The target was the dual-action ribosomal maturation protein DarP from Proteus mirabilis.

Target sequence: MAKQPEEWHYLNPEFDNTPLEEEEEEEIIWVSKSEIKRDAEALKKLGTELVELSAQELERVPLDEKLLASIKLAQKVQREARRRQIQYIGKLLRNVDEEPIRQALDKLKNRHNQQILVLHKLEDLRTRLIDGGNEVIEEVVALYPMADRQQLRTLIRNAKKEKEANKPPKSFRLLFQYLKDLSESA

Starting binder: QSEADEAAEEEIQATAKFFYEEFEKFMESLKEAGALSEELKEKLEDSFNKFLAAFLDEAEKAMQQ

A model of the two together, with the target as the first chain:
């Protein structure tokens, strides 16, 4: 550390309290190297997230033409060339308002996470239908009024039979798909 | 100046895009001629990616003068 653990040590607020007093008068001017480095790495990480999107997802993010073109090139190259393109994208991001971009990314992640949570709930419901009795069937009908009780009973019965006979779980998968179709219907 | 550096970076990026587009045209012509095996494709893509990385590195060095 050439500049100086010693010189920085004297300026460190923990030992010399200098930054506390400087913060009031020189707050606007002074930015530590650590803060500048964290900002640059955050923008490079944001650039990486954008490069990892699908074409459809990328259309939902508010990007200008120069930034979009740079992201698309990065998606098409590999290894070192890709890394350098992401660095350039990070530089471009310094000159734009990143808040709308982050909000769009959060919405994409939220949809993904909500879909995953719904699927896990449907898997649990399928397990409860197979292990439980008529009470679970009525719970499903209360959640999804369009559900067909007889269809549920048939799928459950066939799934139990497949499990006991150690057969491929065709009806087990069909039951999940039926529940998924119900959850996607109004 | 900051504007001159931005213009230089934009020109470098336009050149990189041009190289990629020409590379894709070359690859497509090989594919249409029936001359693009999977082994050759992988070697050409690897070579192009190394070339593009070297170009960007050299261009960055030139800007620091």
């Amino acid at each position: 550390m050439a500049k100086q653990p010693e010189e920085w040590h004297y300026l460190n607020p923990e030992f010399d309290n200098t930054p506390l007093e400087e913060e009031e008068e020189e707050e606007i001017i002074w930015v530590s190297k650590s803060e500048i480095k964290r900002d640059a790495e955050a923008l490079k990480k944001l650039g990486t997230e954008l490069v990892e999107l699908s074409a459809q997802e990328l259309e939902r993010v508010p990007l200008d033409e120069k930034l979009l073109a740079s992201i698309k090139l990065a998606q098409k190259v590999q290894r070192e060339a890709r890394r350098r393109q992401i660095q350039y994208i990070g530089k471009l991001l310094r000159n734009v308002d990143e808040e709308p971009i982050r909000q769009a990314l959060d919405k994409l992640k939220n949809r993904h996470n909500q879909q995953i949570l719904v699927l896990h709930k449907l898997e649990d419901l399928r397990t409860r239908l197979i292990d439980g009795g008529n009470e679970v069937i009525e719970e499903v009908v209360a959640l999804y009024p369009m559900a067909d009780r007889q269809q549920l009973r048939t799928l459950i019965r066939n799934a139990k039979k497949e499990k006991e006979a150690n057969k491929p779980p065709k009806s087990f998968r069909l039951l999940f798909q039926y529940l998924k179709d119900l959850s996607e219907s109004a | 100046q900051s504007e001159a550096d931005e213009a230089a970076e934009e020109e470098i990026q336009a050149t990189a895009k041009f190289f990629y587009e020409e590379f894709e045209k070359f690859m497509e012509s090989l594919k249409e001629a029936g001359a693009l095996s999977e082994e050759l494709k992988e070697k050409l893509e690897d070579s192009f990616n190394k070339f593009l990385a070297a170009f960007l590195d050299e261009a960055e060095k030139a800007m620091q003068q």

All structures were generated computationally, and every effect on binding was predicted from them rather than measured.

Round 1 changed the binder's first helix with E6Q, A16W and K17D, a combination expected to hurt. Neither the starting binder nor this variant could be placed reliably on the target, so no contacts explained the difference. The start remained the working design.

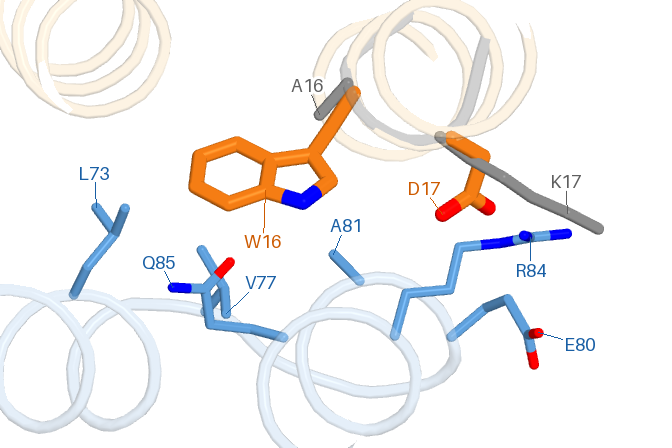
A16W and K17D near target Leu73, Val77 and Gln85, with the old binder overlaid on the new pose (old side chains gray, new ones orange, target residues blue). These views use one predicted model apiece and draw its polar contacts as dashes; only those that persist from model to model count as bonds in the text.

Round 2 made E42K and D57L in the second helix, and the modelled interaction got stronger. The binder now took a defined position, with its Leu57 against target Arg84, while its Lys42 found no lasting partner. Leucine may suit the hydrocarbon stretch of the arginine side chain, although the two changes were not tested separately. Both were kept.

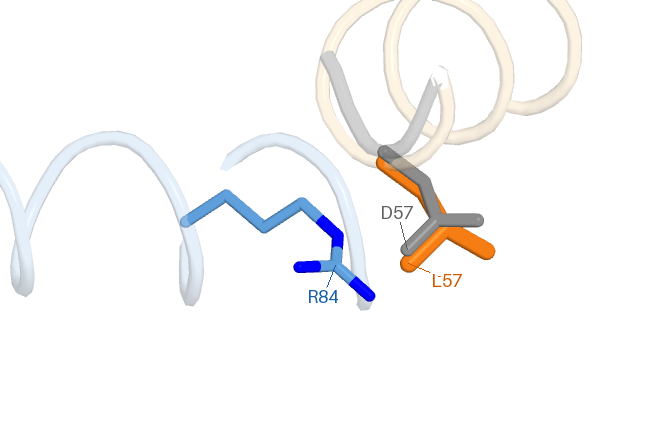
D57L beside target Arg84.

In round 3, E10Y and Q13I were predicted to destabilize the complex severely. Binder Glu10 had formed a salt bridge with target Lys66, and binder Gln13 had hydrogen-bonded to target Gln85 while resting on Tyr88. The variant had no reliable placement, plausibly because tyrosine lacks the charge and isoleucine the amide that those bonds used. The pair was dropped.

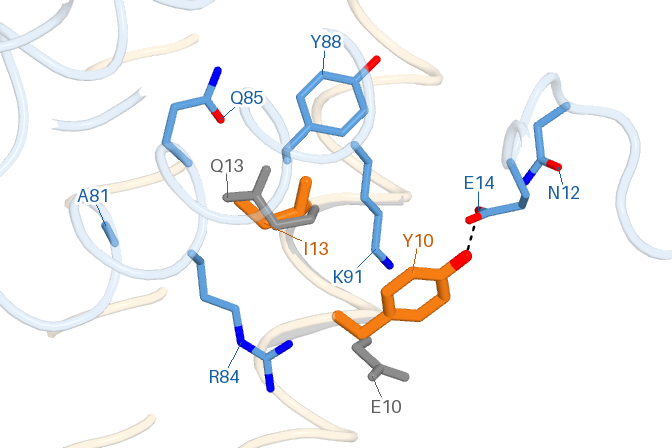
Q13I and E10Y near target Gln85, Tyr88 and Lys91, with the old binder overlaid on the new pose.

Round 4 combined E9Y, K50D and A53N, which were predicted to be harmful and were discarded. Binder Glu9 had paired with target Lys91, and binder Ala53 had sat against target Glu80 and Ala81; binder Lys50 had no consistent contact. Losing a charge pair or crowding position 53 could have mattered, but the variant's position was too uncertain to tell.

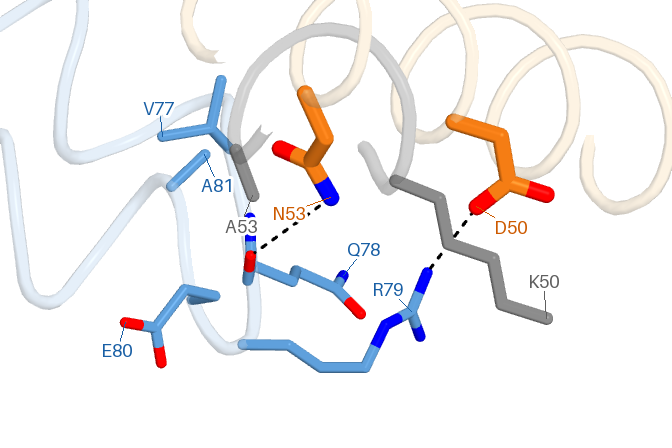
A53N and K50D alongside the target stretch from Val77 to Ala81.

Round 5 introduced F48M and L57Y, together predicted to stabilize the complex. Binder Tyr57 lay against target Arg84 as leucine had, and Met48 gave up the faint contact of Phe48 with target Val77. Elsewhere, binder Glu9 gained packing with target Tyr88, binder Lys17 reached target Ala69, and binder Tyr20 hydrogen-bonded to the backbone of target Lys76, while binder Leu52 lost its packing with target Ala81. The benefit may therefore have come from a small resettling of the interface. This became the working design.

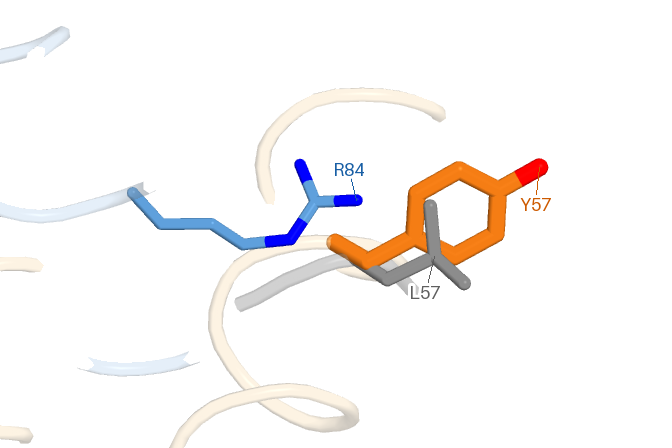
L57Y beside target Arg84.

With E10D and N49W in round 6, the modelled interaction got much weaker. Binder Glu10 had been paired with target Lys66. Binder Asn49 had fitted against the target loop at Val77 and Gln78, hydrogen-bonding to the Gln78 backbone, an arrangement that bulky tryptophan would probably struggle to copy. No dependable pose emerged, and neither change was retained.

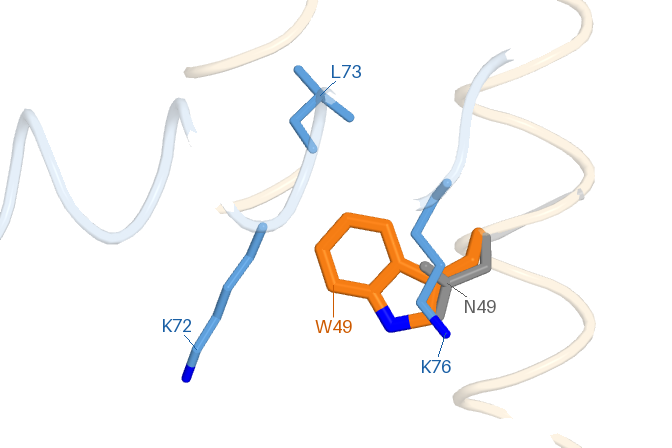
N49W near target Lys72, Leu73 and Lys76, with the old binder overlaid on the new pose.

Round 7 tried Y20Q, E24Y and A53L, a set expected to hurt badly. Binder Tyr20 had covered target Leu73, Lys76 and Val77, and binder Glu24 had formed a salt bridge with that same lysine. The changes removed this ring and this charge while adding bulk opposite target Glu80 and Ala81. Any of these could explain why the binder no longer docked convincingly. The working design stood.

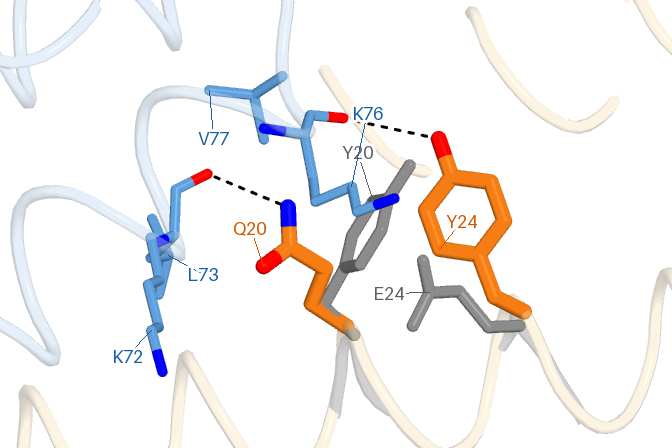
Y20Q and E24Y near target Leu73, Lys76 and Val77, with the old binder overlaid on the new pose.

L56H and Y57E, in round 8, were predicted to be very harmful. Binder Leu56 and Tyr57 had both leaned on target Arg84, and their more polar replacements left the binder without a clear position. Glutamate might seem a natural partner for arginine, but this result, like round 2, suggested that position 57 was better used for packing. Both changes were rejected.

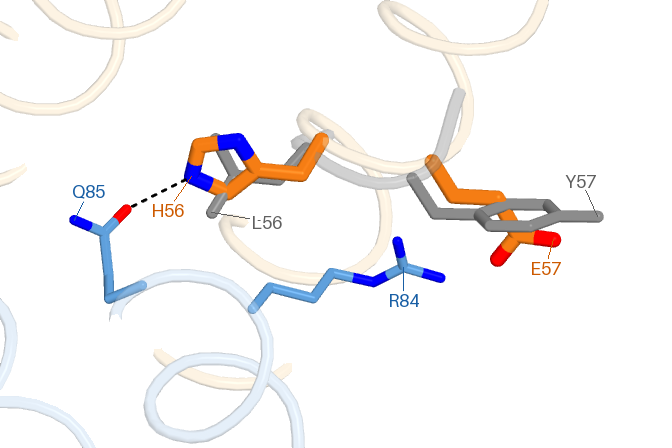
L56H and Y57E beside target Arg84 and Gln85.

Round 9 brought K25R, A53G and Y57L, and the modelled interaction got slightly stronger. Binder Gly53 only grazed target Glu80, Ala81 and Arg84, whereas alanine had pressed against the first two. Binder Leu57 maintained the contact with Arg84, and position 25 had no steady partner before or after. Glycine usually costs helix stability, but here it may have eased a tight approach. All three changes were carried forward, their separate contributions unknown.

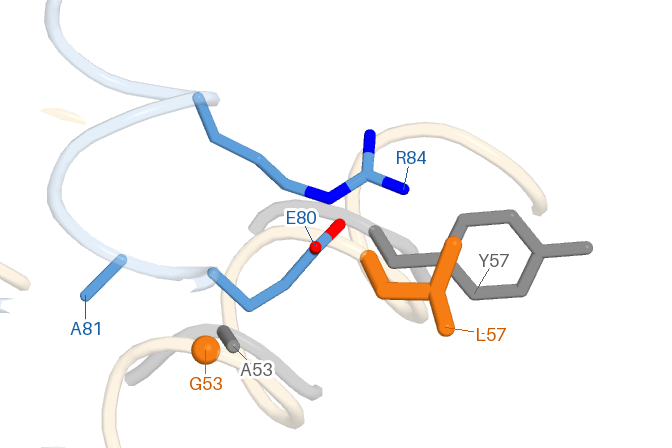
A53G and Y57L opposite target Glu80, Ala81 and Arg84.

Round 10 tested Q13F, N49Q and G53A, which were predicted to destabilize the complex greatly. Phenylalanine could not supply the hydrogen bond from binder Gln13 to target Gln85. The longer amide at position 49 may have missed the backbone of target Gln78, and alanine restored a methyl group at the close approach to target Glu80 and Ala81. With no trustworthy pose, these remained possibilities, and the set was dropped.

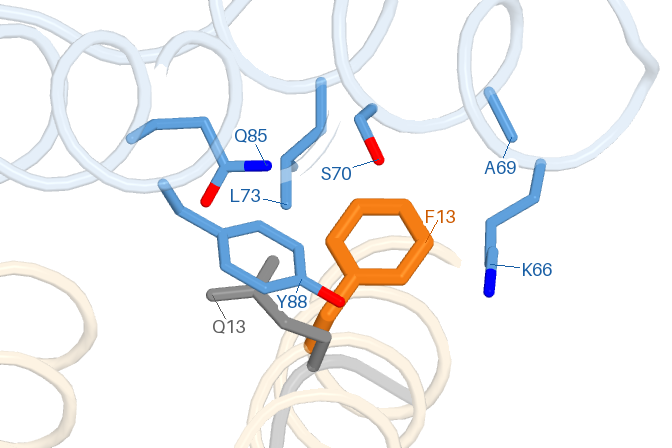
Q13F among target Ser70, Leu73, Gln85 and Tyr88.

In round 11, K17F and L57Y were expected to hurt and were not adopted. Binder Phe17 merely brushed target Ala69 and Leu73, as lysine had, and binder Tyr57 took over the packing against target Arg84. These nearly unchanged contacts did not explain the result.

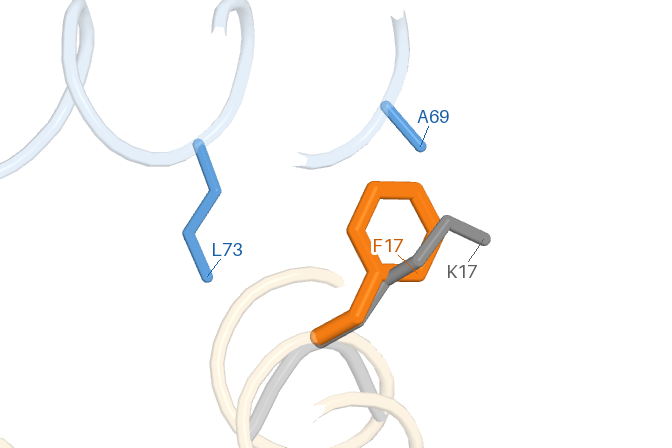
K17F beside target Ala69 and Leu73.

Round 12 made S2T, A8G and K17Q, a trio predicted to be helpful. Where lysine had made only glancing contact, binder Gln17 settled against target Ala69 and Leu73 and hydrogen-bonded to the Ala69 backbone. Binder Glu24 lost its packing against target Lys76, though their salt bridge remained. Binder positions 2 and 8 had no regular contact with the target, making the new amide the likeliest contributor, although it was not tested alone. All three entered the working design.

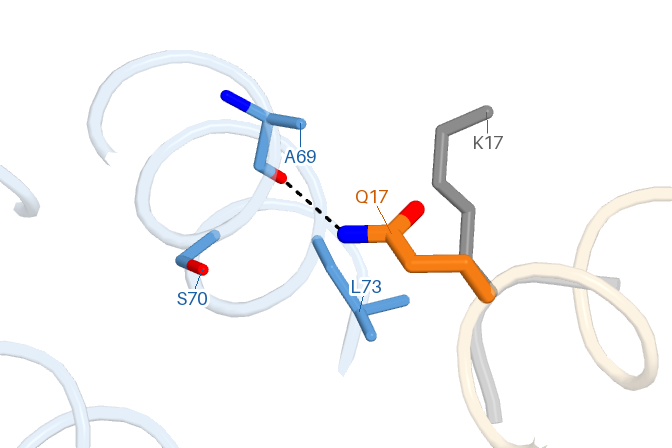
K17Q beside target Ala69, Ser70 and Leu73.

D5Q, E10D and E11A followed in round 13 and were predicted to be harmless, with no clear gain. Binder Asp10 preserved the salt bridge to target Lys66 and added a hydrogen bond to target Tyr88, while binder Glu9 gained packing with target Lys91. Positions 5 and 11 of the binder stayed unengaged. This tolerance of aspartate hinted that tryptophan had been the larger problem in round 6, albeit in a different background. The working design was left unchanged.

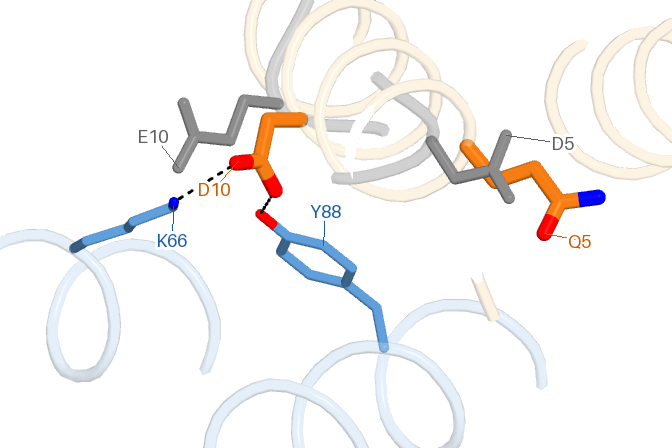
E10D and D5Q with target Lys66 and Tyr88.

Round 14 applied Q13I, L52I and G53A, and the modelled interaction became far weaker. Binder Ile13 still rested on target Tyr88 but could not hydrogen-bond to Gln85, and binder Gln17 lost its bond to the backbone of target Ala69. Other contacts grew: binder Ile52 packed against target Val77 and Ala81, binder Ala53 against target Glu80 and Ala81, and binder Gln1 and Glu9 against target Lys91, to which Gln1 also hydrogen-bonded. These gains apparently did not make up for the lost bonds, and the changes were discarded.

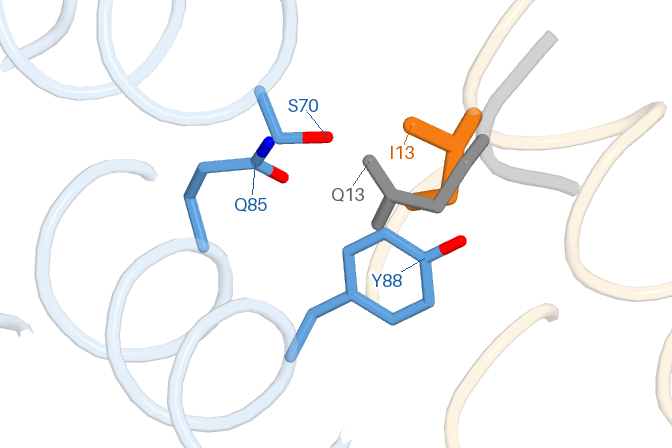
Q13I among target Ser70, Gln85 and Tyr88.

The best design overall came from round 12 and differed from the start by S2T, A8G, K17Q, K25R, E42K, F48M, A53G and D57L. Its predicted interaction was far stronger than that of the starting binder, with moderate confidence in the modelled interface.

Final binder: QTEADEAGEEEIQATAQFFYEEFERFMESLKEAGALSEELKKKLEDSMNKFLGAFLLEAEKAMQQ

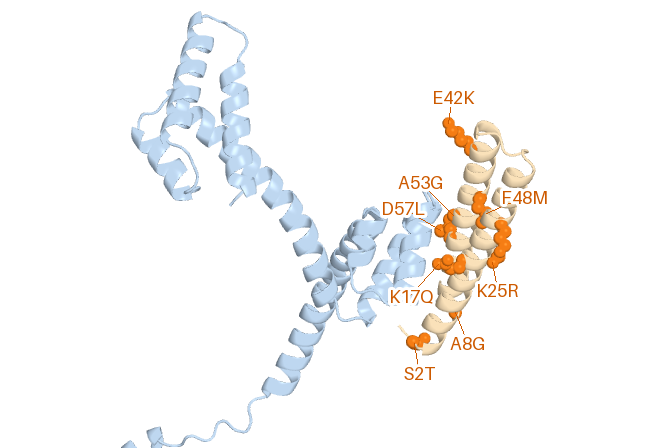
The whole final complex, with the target pale blue, the binder pale orange and the side chains that differ from the start as orange spheres.

Against this target, the predictions favored a helical binder whose acidic residues met a spread of positive charges. Binder Glu9, Glu10, Glu24, Asp46 and Glu60 paired with target Lys91, Lys66, Lys76, Arg79 and Arg84, respectively, and aspartate could also serve at position 10. Among these salt bridges, the favored designs placed amides: binder Gln13 for target Gln85, and binder Gln17 and Asn49 for the target backbone at Ala69 and Gln78. Packing came from the binder's Tyr20 ring over target Leu73, Lys76 and Val77, and from its Leu56 and a leucine or tyrosine at position 57 against target Arg84. Binder position 53 appeared best kept very small.

Because changes always came in groups, these preferences remained inferences. The predictions disfavored sets that traded the hydrogen-bonding amides for hydrophobic side chains, replaced salt-bridging glutamates with tyrosine, enlarged position 53, or put histidine and an acid at positions 56 and 57.